The target is a GAF domain-containing protein from Halobacillus salinus: MMIHINELFKELQMASNADFLAIALMDHDIGKIKWMYAHNALNEKYKAMEISYGRGVAGRVMQVGTAWLCSSKKEWTQKPSEYPILMSEKIESFVAIPLETYRFPIGVLLIGYRKEVILPERKVFEPYVKQLDQWIREEVKG

The starting design is a minibinder of 72 residues: MSEFERELIAQMRRRLKEFKNGEMTPKEFSYVLKQLRFIWEAHRENNGDKDPSDAEALELFELLEEELAKRQ

Co-folded model of the target and the binder:
Amino acid sequence: MMIHINELFKELQMASNADFLAIALMDHDIGKIKWMYAHNALNEKYKAMEISYGRGVAGRVMQVGTAWLCSSKKEWTQKPSEYPILMSEKIESFVAIPLETYRFPIGVLLIGYRKEVILPERKVFEPYVKQLDQWIREEVKG
Amino acid sequence: MSEFERELIAQMRRRLKEFKNGEMTPKEFSYVLKQLRFIWEAHRENNGDKDPSDAEALELFELLEEELAKRQ
């Protein structure tokens, strides 16, 4: 299952041309959202981030329950300090998609680009989101 | 009652029905209950709202926990 997530990251990176991939999950022990897995990170700062529900990229996507497609920093509605993962990984455009168990958002997949790009169409990442939803249901401990 | 709380209460009732009908295991239902409580508590903290429906939500959480206990 650890091998499965690494293989999924490699396949998704190839399909989406992502510069950065990450998965955030709810951590019920601390009542915060944490970036638990990352691919091609510039540094390890994501490991220490604790995100409140409704805040940042991950908290906002979990609260709204729909994907957030952001083609440019100009589309940001909050100051950069509200988006620590985007700042630390130098992300300029991204797709952030809720990961769901029983139709509840309990995690977020971030597909990040370090320049402004034409974002991938839904069909590119949708199969991987479905695999992640199933993987989370089977493997993740709350 | 806010739209958020209306949807939350509706979902709690729906999930209870699914569990009673055998459509989810006790482990799955326990997980769903944890998520519902986390979302409810986070909403209250983040928005600073004191909702008059808090008693209904709390009562419903007790019913969900009671039903979980019966099946374990």
């Amino acid at each position: 299952m650890m091998i499965h997530i690494n293989e999924l990251f490699k396949e998704l990176q190839m399909a989406s041309n992502a510069d950065f991939l990450a998965i955030a999950l709810m951590d019920h022990d601390i009542g915060k959202i944490k970036w638990m897995y990352a691919h091609n990170a510039l540094n390890e700062k994501y490991k220490a981030m604790e995100i409140s529900y409704g805040r940042g990229v991950a908290g906002r996507v979990m609260q709204v329950g729909t994907a957030w497609l952001c083609s440019s920093k100009k589309e940001w509605t909050q100051k950069p300090s509200e988006y620590p993962i985007l700042m630390s990984e130098k992300i300029e455009s991204f797709v952030a998609i809720p990961l769901e168990t029983y139709r509840f958002p309990i995690g977020v997949l971030l597909i990040g680009y370090r320049k402004e790009v034409i974002l991938p169409e839904r069909k590119v990442f949708e199969p991987y989101v479905k695999q992640l939803d199933q993987w989370i249901r089977e493997e993740v401990k709350g | 009652m806010s739209e958020f709380e209306r949807e939350l209460i509706a979902q709690m009732r729906r999930r209870l029905k699914e569990f009673k009908n055998g459509e989810m295991t006790p482990k799955e239902f326990s997980y769903v209950l944890k998520q519902l409580r986390f979302i409810w508590e986070a909403h209250r903290e983040n928005n600073g709202d004191k909702d008059p429906s808090d008693a209904e939500a709390l009562e419903l959480f007790e019913l969900l926990e009671e039903e979980l206990a019966k099946r374990q």

The site on the target includes strand residues such as M26, T101, F104 and I106, loop residues such as H28, Y53, Y102 and R103, the helical Q63, and G142 at the end of the chain. All structures and effects on binding described here come from computation, not experiment. Each variant makes one change to the binder and is compared with the baseline, the best design up to that point.

## Variant 1: Q11I

Q11I, in the binder's first helix, ranks worse than the starting design. Isoleucine replaces a polar amide with a branched hydrocarbon, but neither design can be placed reliably on the target, so no contact explains the result. Q11 stays.

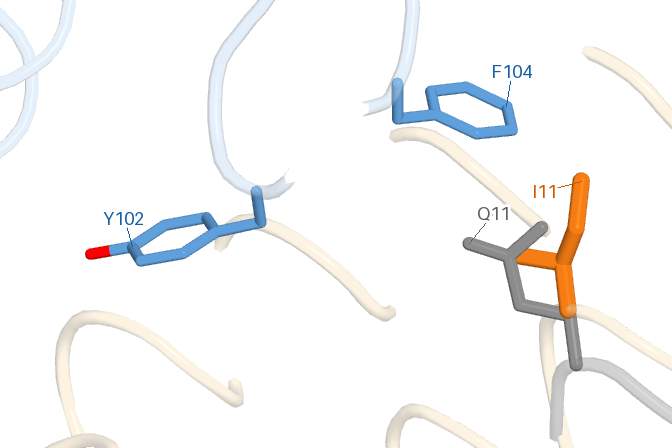
Q11I beside target Y102 and F104, with the old side chain in gray, the new one in orange and target residues in blue. These views use one predicted model apiece and draw its polar contacts as dashes; the text goes by what most predictions agree on, which may be fewer bonds.

## Variant 2: Y31F

Y31F, in the second helix, is predicted to bind more tightly. Where the starting design has no dependable placement, this one rests F31 against target T101, Y102, I106 and V140. Phenylalanine is tyrosine without its hydroxyl, and this largely nonpolar patch probably suits a ring with no polar group to bury. The variant becomes the baseline.

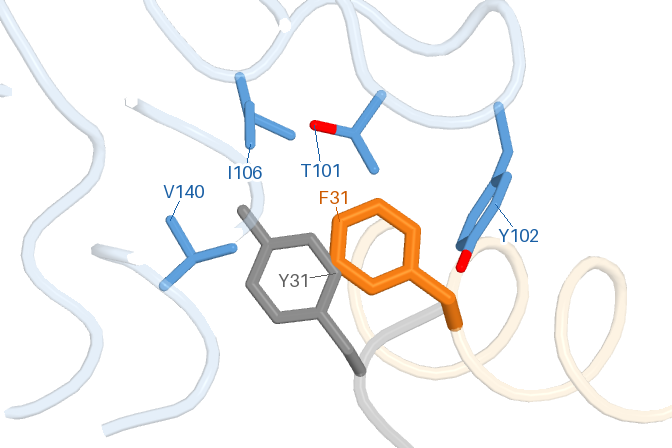
Y31F with target T101, Y102, I106 and V140.

## Variant 3: F4H

With F4H, near the start of the first helix, predicted affinity increases greatly. F4 lies against target Y53, whereas the more polar H4 only grazes target Q63. Binder F38 now reaches Y53, and binder K34 gains a hydrogen bond to the backbone of target G142, although binder I39 loses target M26.

Since histidine itself touches so little, the benefit may come from freeing Y53 for the second helix. The baseline now carries F4H/Y31F.

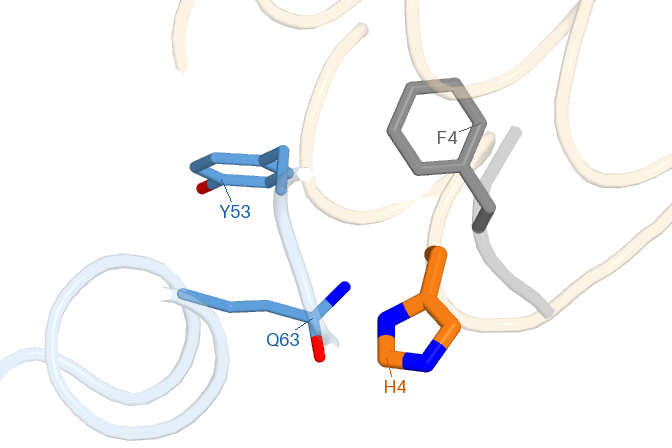
F4H with target Y53 and Q63.

## Variant 4: F38H

F38H, in the second helix, ranks far worse. F38 nestles among target M26, H28, G31, K32 and Y53, but histidine keeps only H28. Binder R15 and K34 also lose backbone hydrogen bonds to target Y102 and G142, respectively. A smaller, polar ring seems unable to fill this pocket, and the change is dropped.

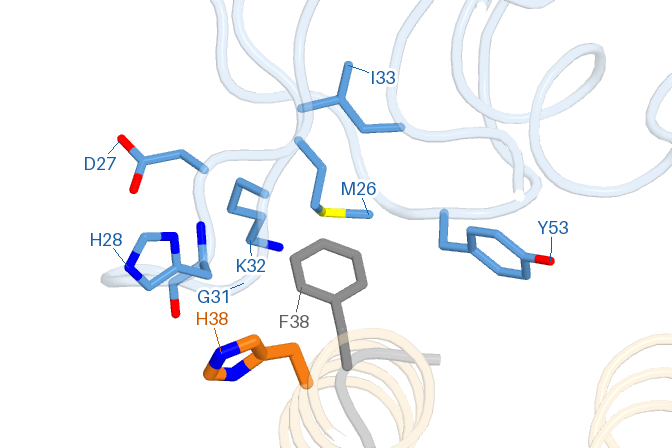
F38H with target M26, D27, H28, G31, K32, I33 and Y53.

## Variant 5: R15Y

Changing the first helix by R15Y is predicted to be harmful. R15 donates hydrogen bonds to the backbone of target Y102 and R103, despite sitting near the positive charge of R103. Tyrosine keeps the Y102 bond and leans on target Y102, R103 and F104, but the R103 bond goes, as does binder K34's bond to target G142. The added packing apparently cannot repay these losses, so R15 remains.

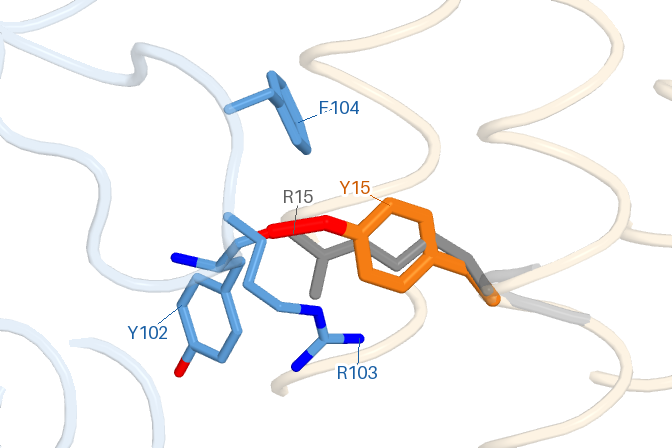
R15Y with target Y102, R103 and F104, the old binder laid onto the new pose.

## Variant 6: E18W

Predicted affinity decreases with E18W, about a turn farther along the first helix. E18 forms a salt bridge with target R103, whereas tryptophan merely lies against it. Binder F38 also loses target Y53. An opposite charge appears to serve this arginine better than a broad ring, and E18 is retained.

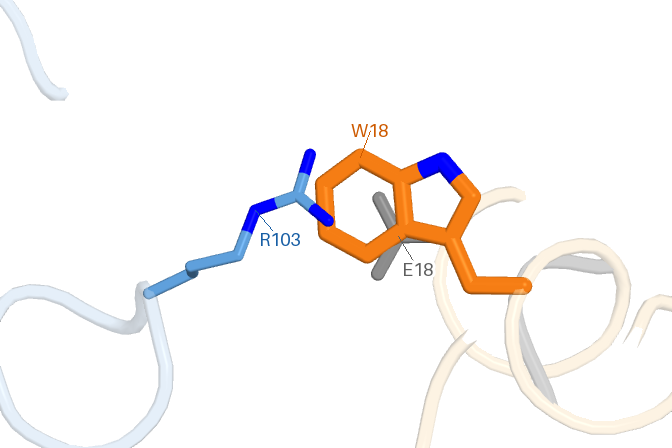
E18W with target R103, the old binder laid onto the new pose.

## Variant 7: E28H

E28H, early in the second helix, is predicted to bind more weakly. The glutamate rests against target Y102, and histidine keeps that contact while adding a hydrogen bond to it. However, binder K34 loses its bond to target G142. That loss, or the removal of a negative charge, may outweigh the local gain. The baseline stands.

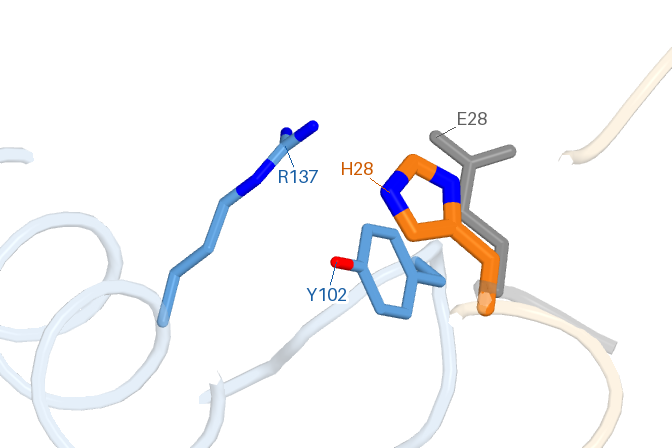
Binder E28H with target Y102 and R137.

## Variant 8: F38Y

F38Y is predicted to be very harmful. Although it adds only a hydroxyl, the binder shifts on the target, and of the pocket around F38 the new ring touches only target H28. Binder R15 loses its bond to target Y102, and binder K34 loses both target H28 and G142. The pocket probably lacks room or a partner for the hydroxyl, so F38 stays.

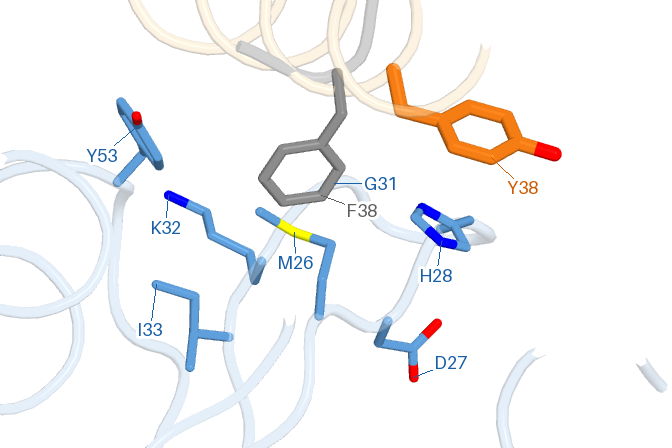
F38Y with target M26, D27, H28, G31, K32, I33 and Y53.

## Variant 9: K34Q

Predicted affinity falls sharply with K34Q, in the second helix. Lysine lies along target H28 and hydrogen-bonds to the backbone of target G142. The shorter, neutral glutamine preserves only the H28 contact. With little else lost, the result suggests that lysine's charged tip and its bond to G142 matter. The change is discarded.

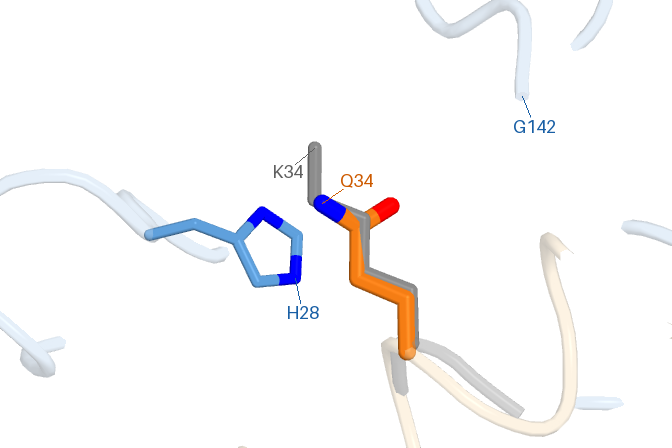
K34Q with target H28 and G142.

## Variant 10: E28N

E28N ranks far worse than the baseline. Like histidine, asparagine keeps the contact with target Y102 and adds a hydrogen bond to it, but this time binder K34 holds on to target G142. The contacts do not explain the drop. Both replacements remove a negative charge, which may be what this position needs, and E28 is kept.

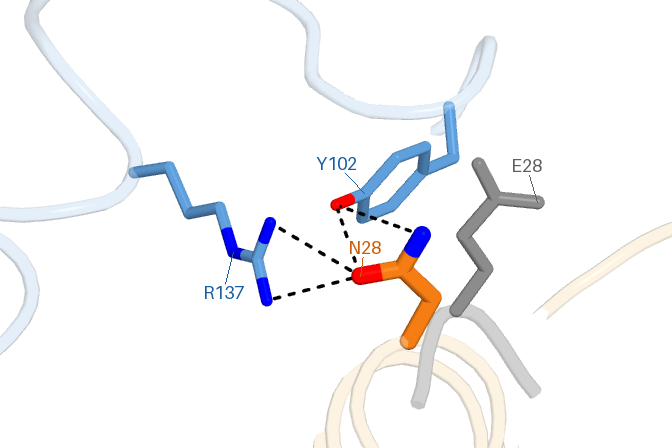
Binder E28N with target Y102 and R137.

## Variant 11: R15K

R15K is predicted to bind much more weakly. Lysine preserves the charge and the bond to the backbone of target Y102, but not the bond to target R103. Binder F31, V32 and K34 also lose contacts with target Y102, F104 and G142, respectively.

Tyrosine gives up the same R103 bond, which suggests that arginine's forked tip is valuable because it spans neighboring backbone groups. R15 remains.

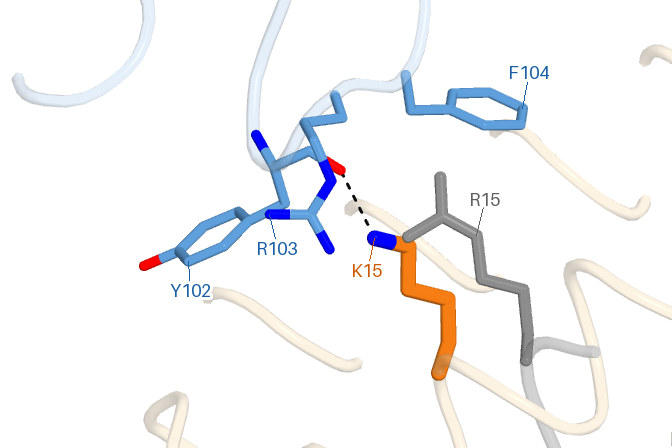
R15K with target Y102, R103 and F104.

## Variant 12: Q11S

Q11S is predicted to be harmless. In the current baseline Q11 touches target F104, while the shorter serine makes no lasting contact with the target. The glutamine's contact therefore seems to contribute little. With no gain, the baseline is unchanged.

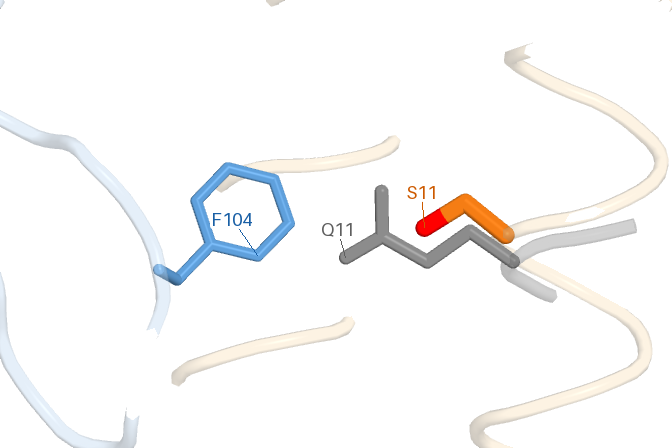
Q11S with target F104.

## Variant 13: K34R

K34R ranks worse. Arginine brushes target G142 but gives up lysine's hydrogen bond to it and its contact with target H28. Binder F38 also loses target Y53. The penalty is milder than for glutamine, perhaps because the positive charge survives, but charge alone does not appear to be enough. K34 stays.

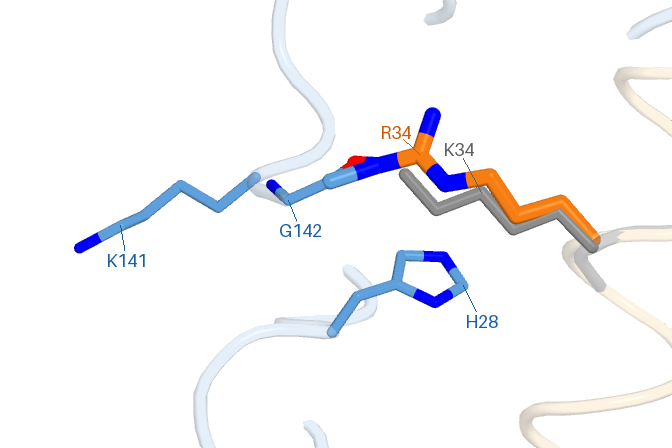
K34R with target H28, K141 and G142.

## Variant 14: F38W

F38W brings a large decrease in predicted affinity. Tryptophan keeps phenylalanine's contacts with target M26, H28 and G31, but misses target K32 and Y53. Smaller, hydroxylated and larger rings all fail to reach Y53 from this position, suggesting that the pocket selects for shape as well as nonpolar character. F38 is retained.

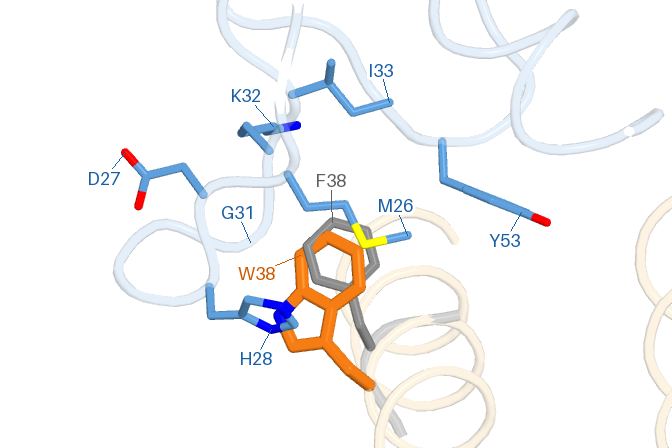
F38W with target M26, D27, H28, G31, K32, I33 and Y53.

## Variant 15: I39V

I39V, in the second helix, is predicted to be helpful. Valine is one carbon smaller than isoleucine and touches the same target residues, Y53 and F104. Binder A42 now meets Y53 too, while binder V32 loses F104. The trimmed side chain may let the helix settle closer to Y53. The baseline becomes F4H/Y31F/I39V.

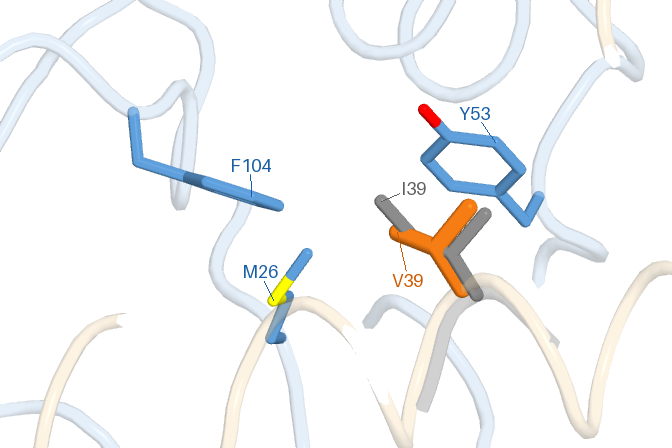
I39V with target M26, Y53 and F104.

## Variant 16: L36F

L36F, also in the second helix, is predicted to bind more weakly. Both leucine and phenylalanine lie against target F104, but the losses fall on the binder's first helix. R15 gives up its backbone bonds to target Y102 and R103, and E18 its salt bridge to R103. The bulkier ring probably displaces this loop relative to the helix, and new contacts by binder E28 and F31 do not compensate. L36 stays.

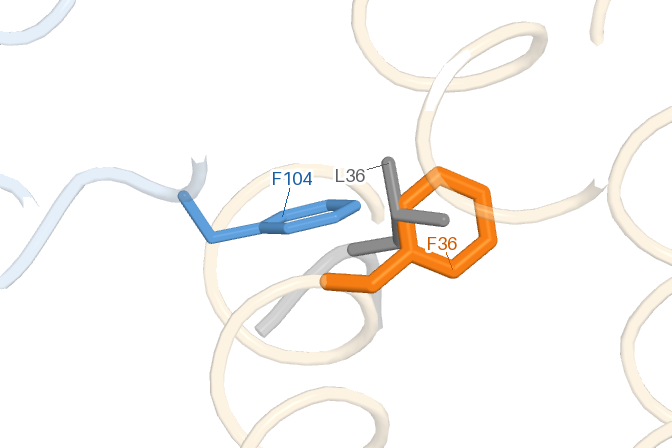
L36F with target F104.

## Variant 17: Q11A

Q11A leaves predicted affinity about the same. Alanine, like serine, loses glutamine's touch on target F104 and finds no stable replacement. A small side chain thus seems acceptable here whether or not it is polar. The change is not adopted.

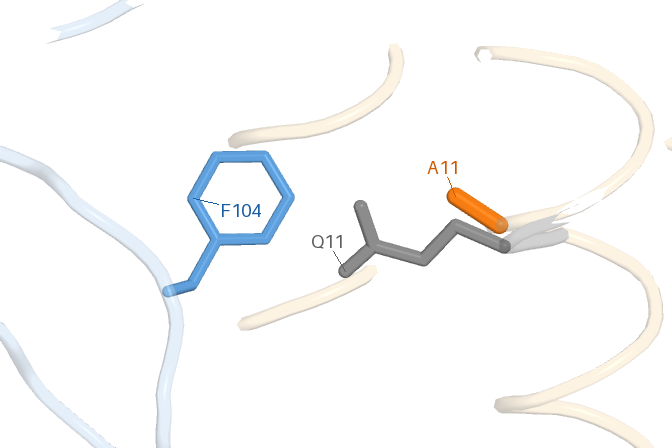
Q11A with target F104.

## What the target favors

The best design is F4H/Y31F/I39V, which ranks far better than the start and has a confidently modelled interface: MSEHERELIAQMRRRLKEFKNGEMTPKEFSFVLKQLRFVWEAHRENNGDKDPSDAEALELFELLEEELAKRQ

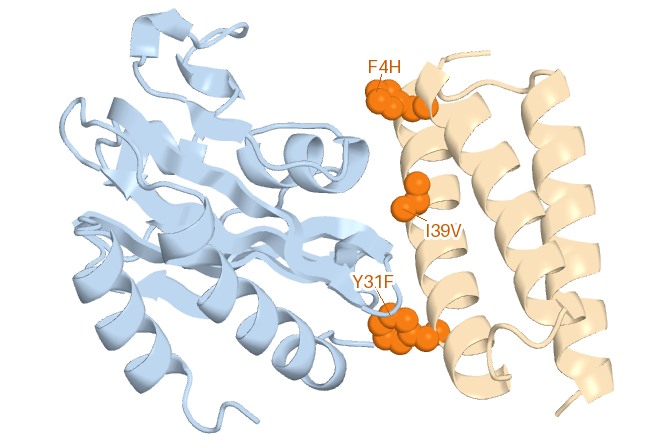
The final complex, with the target in pale blue, the binder in pale orange and the side chains that differ from the start as orange spheres.

The predictions favor a closely fitted, largely nonpolar face on the binder's second helix. Phenylalanine suits position 31, against target T101, Y102 and I106, and position 38, among target M26, H28, G31, K32 and Y53. Beside target F104, moderate size is preferred: leucine over phenylalanine at 36, and valine over isoleucine at 39. At position 4, histidine is favored over a phenylalanine that may compete for target Y53. Binder Q35 and N46 hydrogen-bond to target H28 and the Y53 backbone, respectively, but their importance is untested.

Around this face, the predictions favor particular charged side chains: arginine at 15 for the backbone of target Y102 and R103, glutamate at 18 for the charge of R103, and lysine at 34 for the backbone of target G142. Glutamate is also preferred at 28, for less certain reasons. Position 11 tolerates serine or alanine, although isoleucine ranks worse in the starting design.

The changes to avoid, on these predictions, are a hydroxyl on the ring at 31 or 38, a different ring size at 38, extra bulk near target F104, and removal of these charges. Even swapping arginine and lysine at 15 or 34 is disfavored, apparently because the target's backbone needs a hydrogen-bond donor of the right reach and shape.